# Nanobody edits against a Chloroflexota acylphosphatase

The target was an acylphosphatase from Chloroflexota: MGKTKQQIDATVYGFVQGVSFRYYTQREAIRLGVVGWVANQANGTVRVVAQGTELQLNRLLQFLHKGSPIARVEQVKVAWGEPTKNFTGFNVRYHI

The starting nanobody, numbered sequentially along the chain: QVQLVESGGGLAQAGGSLRLSCAASGRTISTYGMAWFRQPPGKEREFVAAGSPSGRRTYYADSVKGRFTISRDNAKNTVYLQMNSLKPEDTAVYYCAARLGFISTEEEFYDYWGQGTQVTVSS

Structure prediction before any mutation:
Amino acid sequence: MGKTKQQIDATVYGFVQGVSFRYYTQREAIRLGVVGWVANQANGTVRVVAQGTELQLNRLLQFLHKGSPIARVEQVKVAWGEPTKNFTGFNVRYHI
Amino acid sequence: QVQLVESGGGLAQAGGSLRLSCAASGRTISTYGMAWFRQPPGKEREFVAAGSPSGRRTYYADSVKGRFTISRDNAKNTVYLQMNSLKPEDTAVYYCAARLGFISTEEEFYDYWGQGTQVTVSS
């Protein structure tokens, strides 16, 4: 159903670190009612793990393709799955 | 650790059918996303089909939509690719791939891979 929770594991490529990407992602996730986390990765990408309805997650993915105001997103690679654990809130993580 | 072994490949005529099997061991596939990729002669490996653990989400490459079906039998720990209306363009080595919980059309998301099975479709 449209209310069934799903999960994405997305990797965002481009000029996406040092541009407040994680802050804006957290803000958008909270606005959409999506739980999970966002983090910078050592290879220069941003990783987003998120749970919500398909509609909520597609809207978050739409945001990820745009990113923060000064970001330049080149690609978003996404995997879809079922929730693996219960997340609460949407958090910024460090150093993954 | 998941080990994957493909079988069921072979020679088929255009318009015919084959069913590929991917037998898994080491872990039950009930919680794994499963996918099929193929490598045509002289070309890079390309996505064919994927199915989530629950079956609620499936993806098919445009070139195989309506002709190929991914399915699974958890009791046999096996995933299948039913290939109907085969074309010479379907000639390739077919690979099974797995990742815990997730599916994607991108091959780098998959952790475990089989050795491949050859499918050859003649006109």
């Amino acid at each position: 159903m449209g209310k069934t929770k799903q999960q994405i594991d997305a990797t965002v490529y481009g000029f996406v670190q040092g541009v407040s990407f994680r802050y804006y992602t957290q803000r958008e996730a909270i606005r959409l009612g999506v739980v999970g986390w966002v983090a910078n990765q050592a290879n220069g990408t941003v990783r987003v793990v998120a749970q919500g309805t398909e509609l909520q997650l597609n809207r978050l993915l739409q945001f990820l393709h745009k990113g923060s105001p000064i970001a330049r997103v080149e690609q978003v690679k996404v995997a879809w799955g079922e929730p693996t654990k219960n997340f609460t809130g949407f958090n910024v993580r460090y150093h993954i | 650790q998941v080990q994957l072994v493909e079988s069921g490949g072979g020679l088929a005529q255009a318009g015919g059918s084959l069913r590929l099997s991917c037998a898994a061991s080491g872990r039950t596939i009930s919680t794994y996303g499963m996918a099929w990729f193929r490598q045509p002669p002289g070309k890079e490996r390309e996505f064919v089909a994927a199915g989530s653990p629950s079956g609620r989400r499936t993806y098919y490459a445009d070139s195989v939509k309506g002709r190929f079906t991914i399915s699974r039998d958890n009791a046999k720990n096996t995933v299948y690719l039913q290939m109907n209306s085969l074309k010479p363009e379907d000639t390739a080595v077919y690979y099974c791939a797995a990742r815990l919980g997730f599916i994607s059309t991108e091959e780098e998301f998959y952790d475990y891979w089989g050795q491949g099975t050859q499918v050859t479709v003649s006109s």

All structures and binding effects here were computed, not measured, and could be mistaken.

## Phe102Val and Phe109Trp

Phe102Val with Phe109Trp probably made a much worse binder than the starting design, which served as the first baseline. In the binder's CDR3, Phe102 had rested against target Gln7, Asp9 and Ala79 through Gly81, while Phe109 covered target Lys77 through Ala79. The variant could not be placed reliably. Shrinking one side chain and enlarging the other may each have spoiled the fit against these strands.

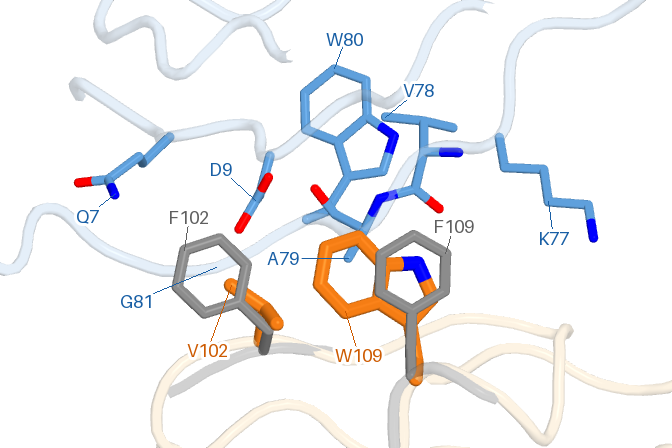
Phe102Val and Phe109Trp laid onto the baseline pose near target Gln7, Asp9 and Lys77 through Gly81, with old side chains gray, new ones orange and target residues blue. Dashes in these pictures mark polar contacts in a single prediction; the description keeps to bonds found in a majority of the models.

## Arg99Asn and Glu106Val

With Arg99Asn and Glu106Val, predicted association was strongly disfavored relative to the baseline. In CDR3, Arg99 had sat near the target's like-charged Arg47, and Glu106 had leaned on target Lys77. No dependable binding mode emerged, so any relief from repulsion was apparently outweighed, though neither edit could be blamed individually.

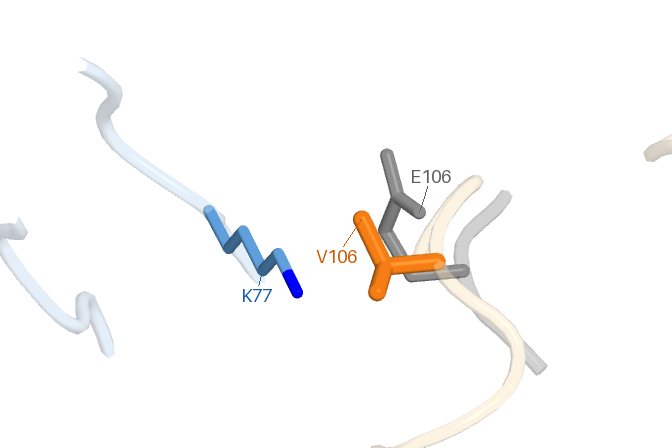
Glu106Val beside target Lys77.

## Arg57Gln

With Arg57Gln, the binder was expected to bind less tightly. Arg57, in CDR2, had formed a salt bridge with target Glu54, hydrogen-bonded to Gln6 and lain against Trp80. Glutamine is shorter and uncharged, so it could not keep the salt bridge. That may have mattered in this design, but the variant's placement was too uncertain to tell.

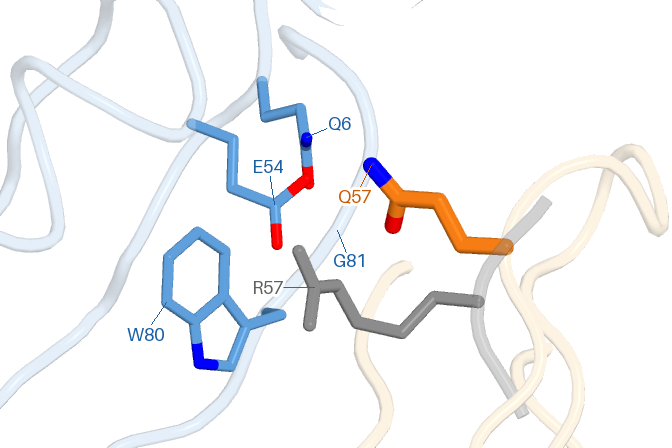
Arg57Gln with target Gln6, Glu54, Trp80 and Gly81.

## Arg56His

Arg56His left predicted binding essentially unaltered. The CDR2 arginine had paired with Glu82 in a target loop, whereas histidine found no lasting partner. Binder Phe102 also lost touch with target Asp9. The salt bridge therefore looked dispensable, as solvent-exposed ones often are, but the baseline kept Arg56.

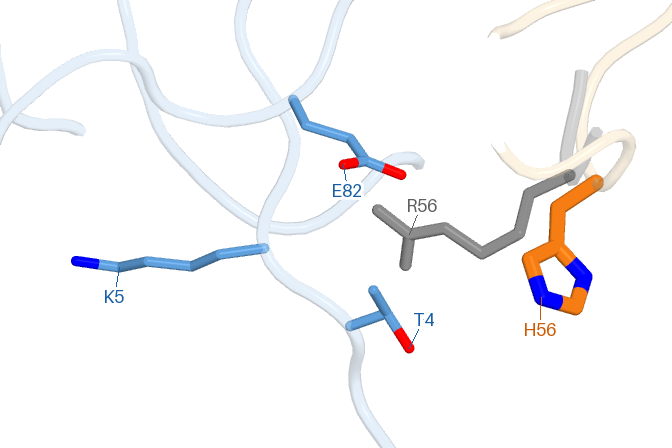
Arg56His near target Thr4, Lys5 and Glu82.

## Phe102Tyr and Glu108Ile

Phe102Tyr with Glu108Ile probably made a better binder. Tyr102 kept the ring's contacts with target Asp9 and Ala79 through Gly81, hydrogen-bonded to Gln7 and reached Ile8. Further along CDR3, Glu108 had formed a salt bridge with target Lys77, whereas Ile108 only grazed Lys77 and Tyr13. Binder Ser54 also lost its hydrogen bond to target Glu82.

The gain could have come from the tyrosine's contacts, from the isoleucine being easier to strip of water than a glutamate, or from both. The pair entered the baseline together.

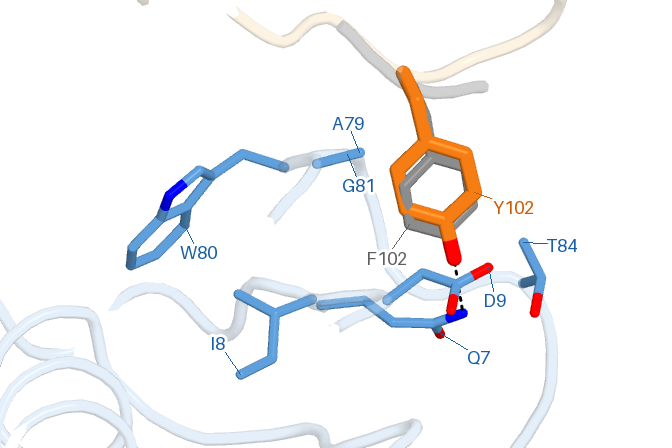
Phe102Tyr among target Gln7 through Asp9, Ala79 through Gly81, and Thr84.

## Ser104Asp and Phe109Leu

For the binder carrying Ser104Asp and Phe109Leu, modelled association was heavily disfavored. Ser104, in CDR3, had hydrogen-bonded to the backbone of target Val78 and nestled against Ala79, beside the patch covered by Phe109. The variant had no convincing placement. A charge pressed against the strand could have been costly, as could losing the flat aromatic ring.

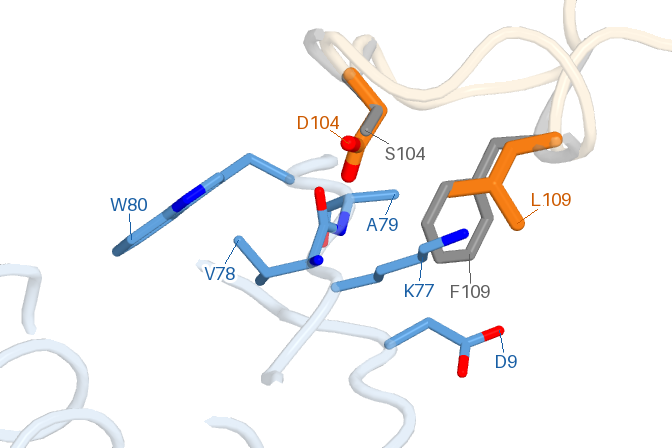
Ser104Asp and Phe109Leu laid onto the baseline pose by target Asp9 and Lys77 through Trp80.

## Arg57Trp and Gly101Phe

With Arg57Trp and Gly101Phe, the binder was expected to bind far less tightly. Arg57 had engaged target Gln6, Glu54 and Trp80, while Gly101 in CDR3 had just brushed target Trp80 through Glu82. The bound geometry became uncertain. Both edits put bulky rings near the same stretch of target, so crowding was plausible, as was strain from replacing a flexible glycine.

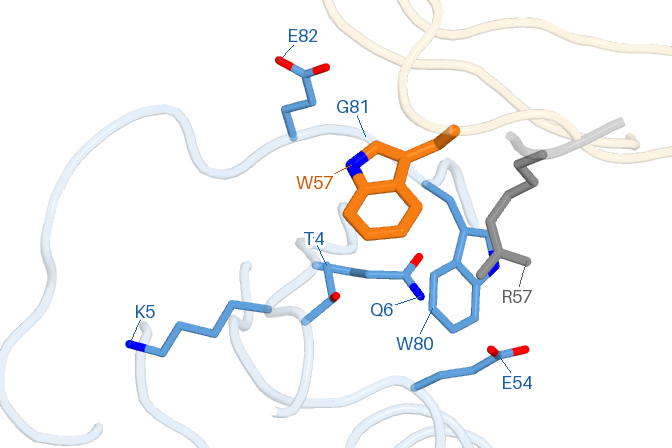
Arg57Trp near target Thr4 through Gln6, Glu54, and Trp80 through Glu82.

## Glu106Tyr

Glu106Tyr produced tighter predicted binding. Like the glutamate, the tyrosine lay against target Lys77, but an aromatic face can cover a lysine's hydrocarbon stem and interact favorably with its charge.

The surrounding contacts shifted too. Binder Arg99 gained a salt bridge with target Asp9, Ile108 settled onto Lys77, and Phe109 reached Asp9, while Tyr59 in CDR2 lost its hydrogen bond and close packing with target Trp80. The benefit may thus have come partly from a better-seated CDR3. Tyr106 joined the baseline.

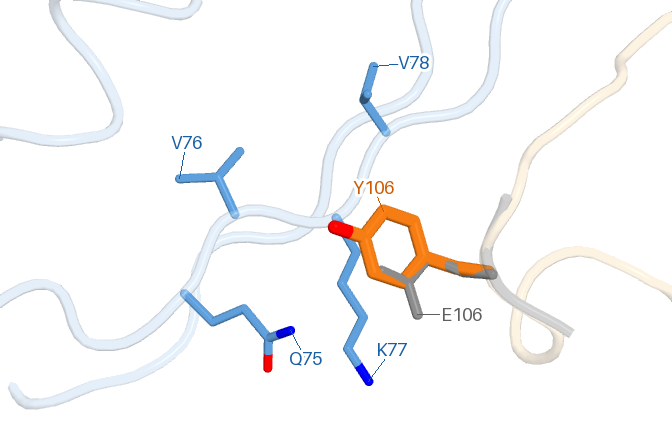
Glu106Tyr beside target Gln75 through Val78.

## Ser104Phe

Ser104Phe probably made a much worse binder. It removed the hydroxyl that had bonded to the target's Val78 backbone and put a large ring where serine had fitted against Ala79. No reliable complex emerged. Since this edit came alone, it suggested that the position needed smallness, the hydrogen bond, or both.

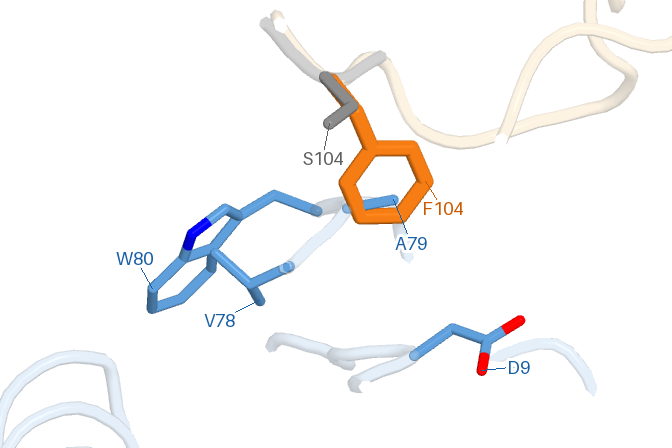
Ser104Phe laid onto the baseline pose by target Asp9 and Val78 through Trp80.

## Arg56Asp and Tyr106Thr

With Arg56Asp and Tyr106Thr, computed association was far less favorable than the baseline's. Arg56 had paired with target Glu82 and Tyr106 had covered target Lys77, but the variant's position was unresolved. Aspartate could have repelled Glu82, a harsher change than the tolerated histidine, and threonine offered Lys77 little surface. Either could have caused the drop.

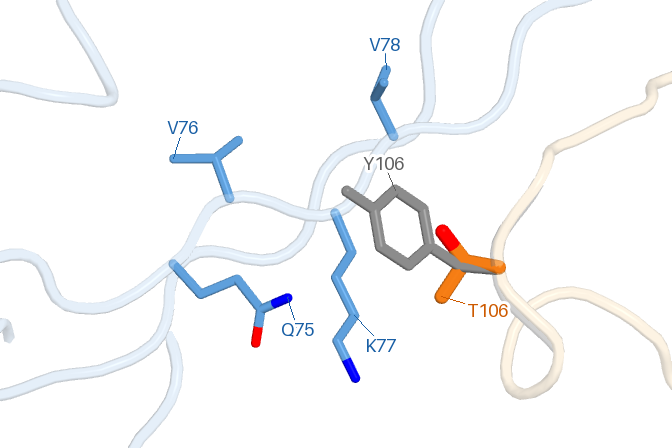
Tyr106Thr laid onto the baseline pose near target Gln75 through Val78.

## Phe109Trp

With Phe109Trp alone, the binder was expected to bind less tightly. Tryptophan kept the phenylalanine's contacts with target Asp9, Val78 and Ala79 but lost Lys77. Binder Arg99 lost its salt bridge to Asp9, Tyr102 left target Ile8, and Ile108 slipped off Lys77, although Tyr59 regained its hold on target Trp80. The larger ring seemed to unseat CDR3, and the baseline kept Phe109.

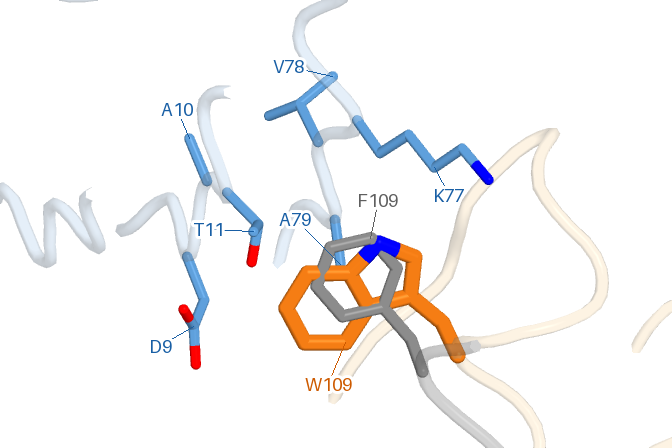
Phe109Trp by target Asp9 through Thr11 and Lys77 through Ala79.

## Arg57Ser

Arg57Ser produced about the same predicted binding as the baseline. Serine kept none of arginine's contacts with target Gln6, Glu54 and Trp80, and binder Arg56 lost its salt bridge to target Glu82 as well.

The contacts did not explain why serine was tolerated when glutamine had not been. Perhaps the revised CDR3 had made CDR2 less important. Arg57 stayed in the baseline.

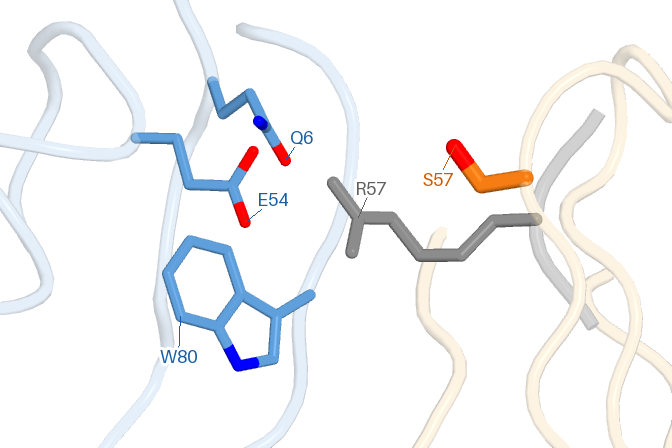
Arg57Ser with target Gln6, Glu54 and Trp80.

## Arg99Gly

Arg99Gly probably made a worse binder. Glycine made no steady contact, removing both the salt bridge to target Asp9 and the unfavorable proximity to target Arg47. Binder Tyr102 also drew away from target Ile8. The arginine's attraction apparently outweighed its repulsion, though glycine may also have loosened the loop.

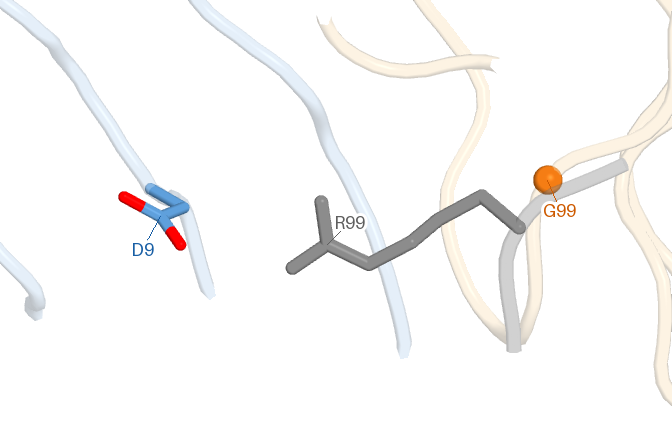
Arg99Gly near target Asp9.

## Tyr59Glu and Tyr102Arg

For the binder carrying Tyr59Glu and Tyr102Arg, predicted association was strongly disfavored. Tyr59 had been only skimming target Trp80, but Tyr102 had bonded to Gln7 and covered Ile8, Asp9 and Ala79 through Gly81. The variant found no trustworthy orientation. Losing the well-packed ring at 102 seemed the likelier cause, although the pairing left that open.

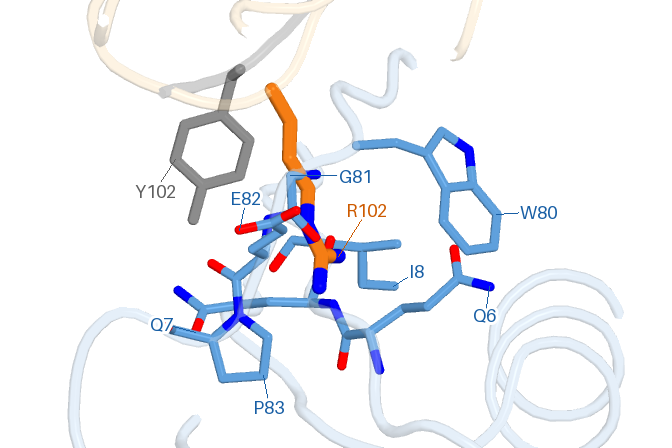
Tyr102Arg laid onto the baseline pose by target Gln6 through Ile8 and Trp80 through Pro83.

## Ser104Trp

With Ser104Trp, the binder was expected to bind much less tightly. As with phenylalanine, the serine's hydrogen bond to the target's Val78 backbone was no longer possible, and the binder could not be positioned with confidence. The result reinforced the inference that there was little room beside target Ala79.

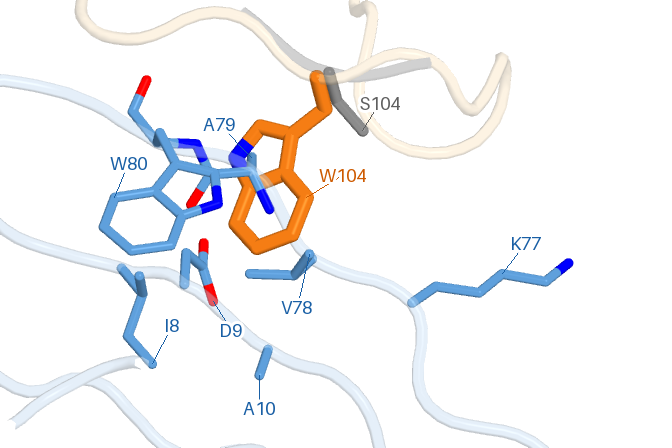
Ser104Trp laid onto the baseline pose near target Ile8 through Ala10 and Lys77 through Trp80.

## Tyr59Trp and Ile108Arg

Tyr59Trp with Ile108Arg produced far weaker predicted binding. Tyr59 had lightly touched target Trp80 and Ile108 had rested on target Lys77, but no credible arrangement emerged for the variant. Arginine beside that lysine could have been repelled, while the larger ring at 59 may have added a clash.

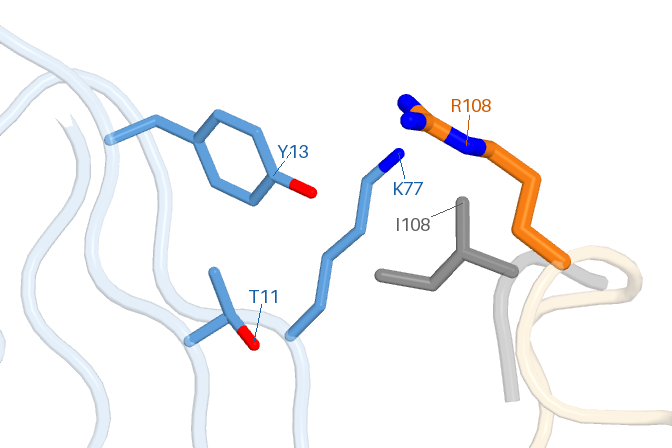
Ile108Arg near target Thr11, Tyr13 and Lys77.

## Tyr102Phe

Tyr102Phe probably made a better binder. Removing the hydroxyl cost the hydrogen bond to target Gln7, and the contact with Asp9 went too. The ring nevertheless lay against Gln7, Ile8 and Ala79 through Gly81, and now reached Thr84.

The site appeared to value ring packing over that hydrogen bond. This also hinted that Glu108Ile had driven the earlier paired gain, although the background had since changed. Phe102 returned to the baseline.

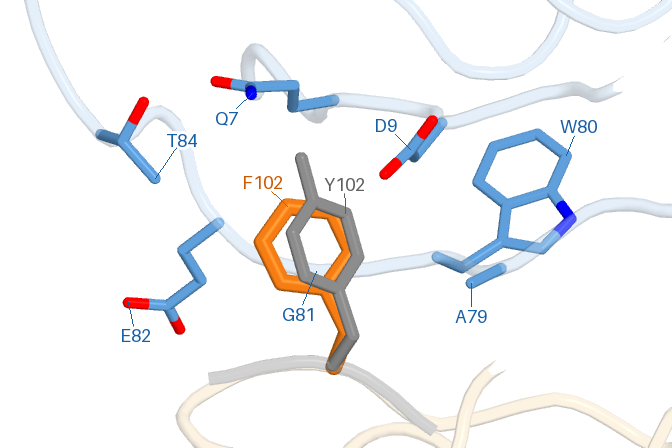
Tyr102Phe among target Gln7, Asp9, Ala79 through Glu82, and Thr84.

## Tyr106Lys

With Tyr106Lys, modelled association was heavily disfavored. The ring that had covered target Lys77 gave way to another positive charge, and the binding mode became uncertain. Repulsion and lost packing were both plausible, and repulsion would explain why this position had accommodated glutamate but not lysine.

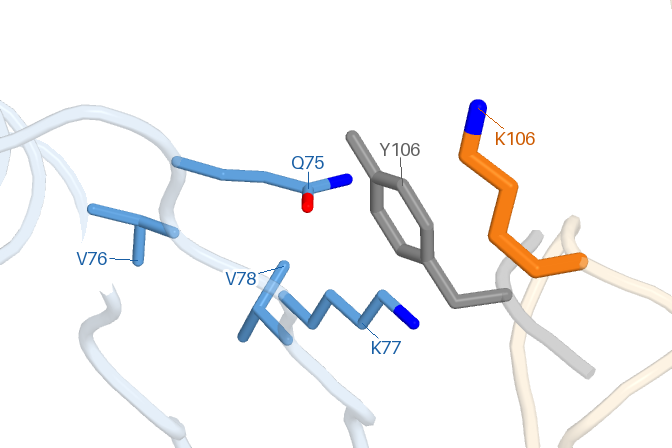
Tyr106Lys beside target Gln75 through Val78.

## Phe102Arg

With Phe102Arg, the binder was expected to bind far less tightly. Phenylalanine had spanned target Gln7, Ile8, Ala79 through Gly81, and Thr84, whereas the arginine variant had no dependable placement. Despite the nearby target acids Asp9 and Glu82, a flexible charged chain was apparently a poor substitute for a ring, this time with no second edit to share the blame.

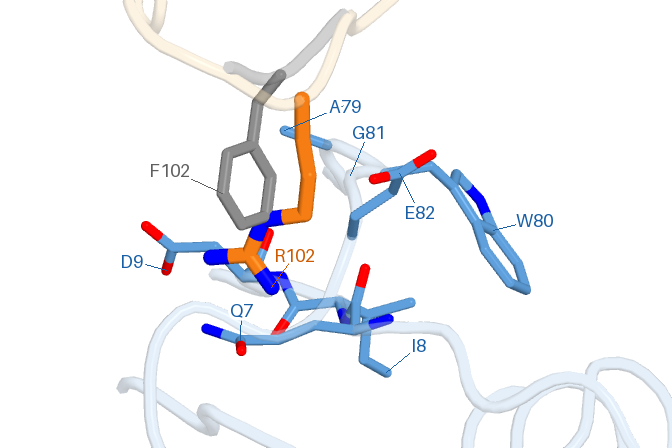
Phe102Arg laid onto the baseline pose by target Gln7 through Asp9 and Ala79 through Glu82.

## The final design and what the target wants

The best design overall was the baseline left by Tyr102Phe: QVQLVESGGGLAQAGGSLRLSCAASGRTISTYGMAWFRQPPGKEREFVAAGSPSGRRTYYADSVKGRFTISRDNAKNTVYLQMNSLKPEDTAVYYCAARLGFISTYEIFYDYWGQGTQVTVSS

It differed from the start only by Glu106Tyr and Glu108Ile. Its predicted binding was far better, with moderate confidence in the modelled interface.

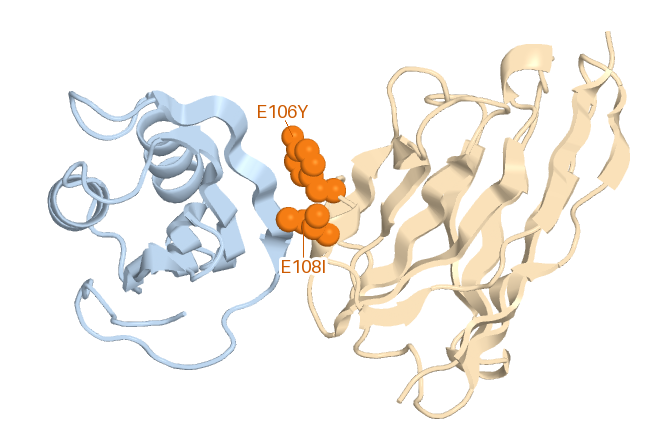
The final complex, with the target pale blue, the binder pale orange and the side chains that differ from the start as orange spheres.

The predictions favored a CDR3 lying closely along the target strand from Lys77 to Gly81. Binder Ile103, never edited, made a backbone-to-backbone hydrogen bond with target Trp80, and small, polar Ser104 bonded to the target's Val78 backbone. On either side, phenylalanine was the preferred ring at binder positions 102 and 109. Around target Lys77, the models favored uncharged packing from Tyr106 and Ile108 over the original glutamates, and Arg99 was worth keeping for its pairing with target Asp9.

CDR2 appeared less decisive. Arg56 and Arg57 complemented target Glu82 and Glu54, but histidine at 56 and serine at 57 were each tolerated, even though glutamine at 57 had hurt the starting design.

The predictions argued against bulk at binder position 104, arginine at 102, tryptophan at 109, glycine at 99 and lysine at 106 facing target Lys77. Arginine at 108 and aspartate at 56 or 104 were also suspect, but were only tried alongside other edits.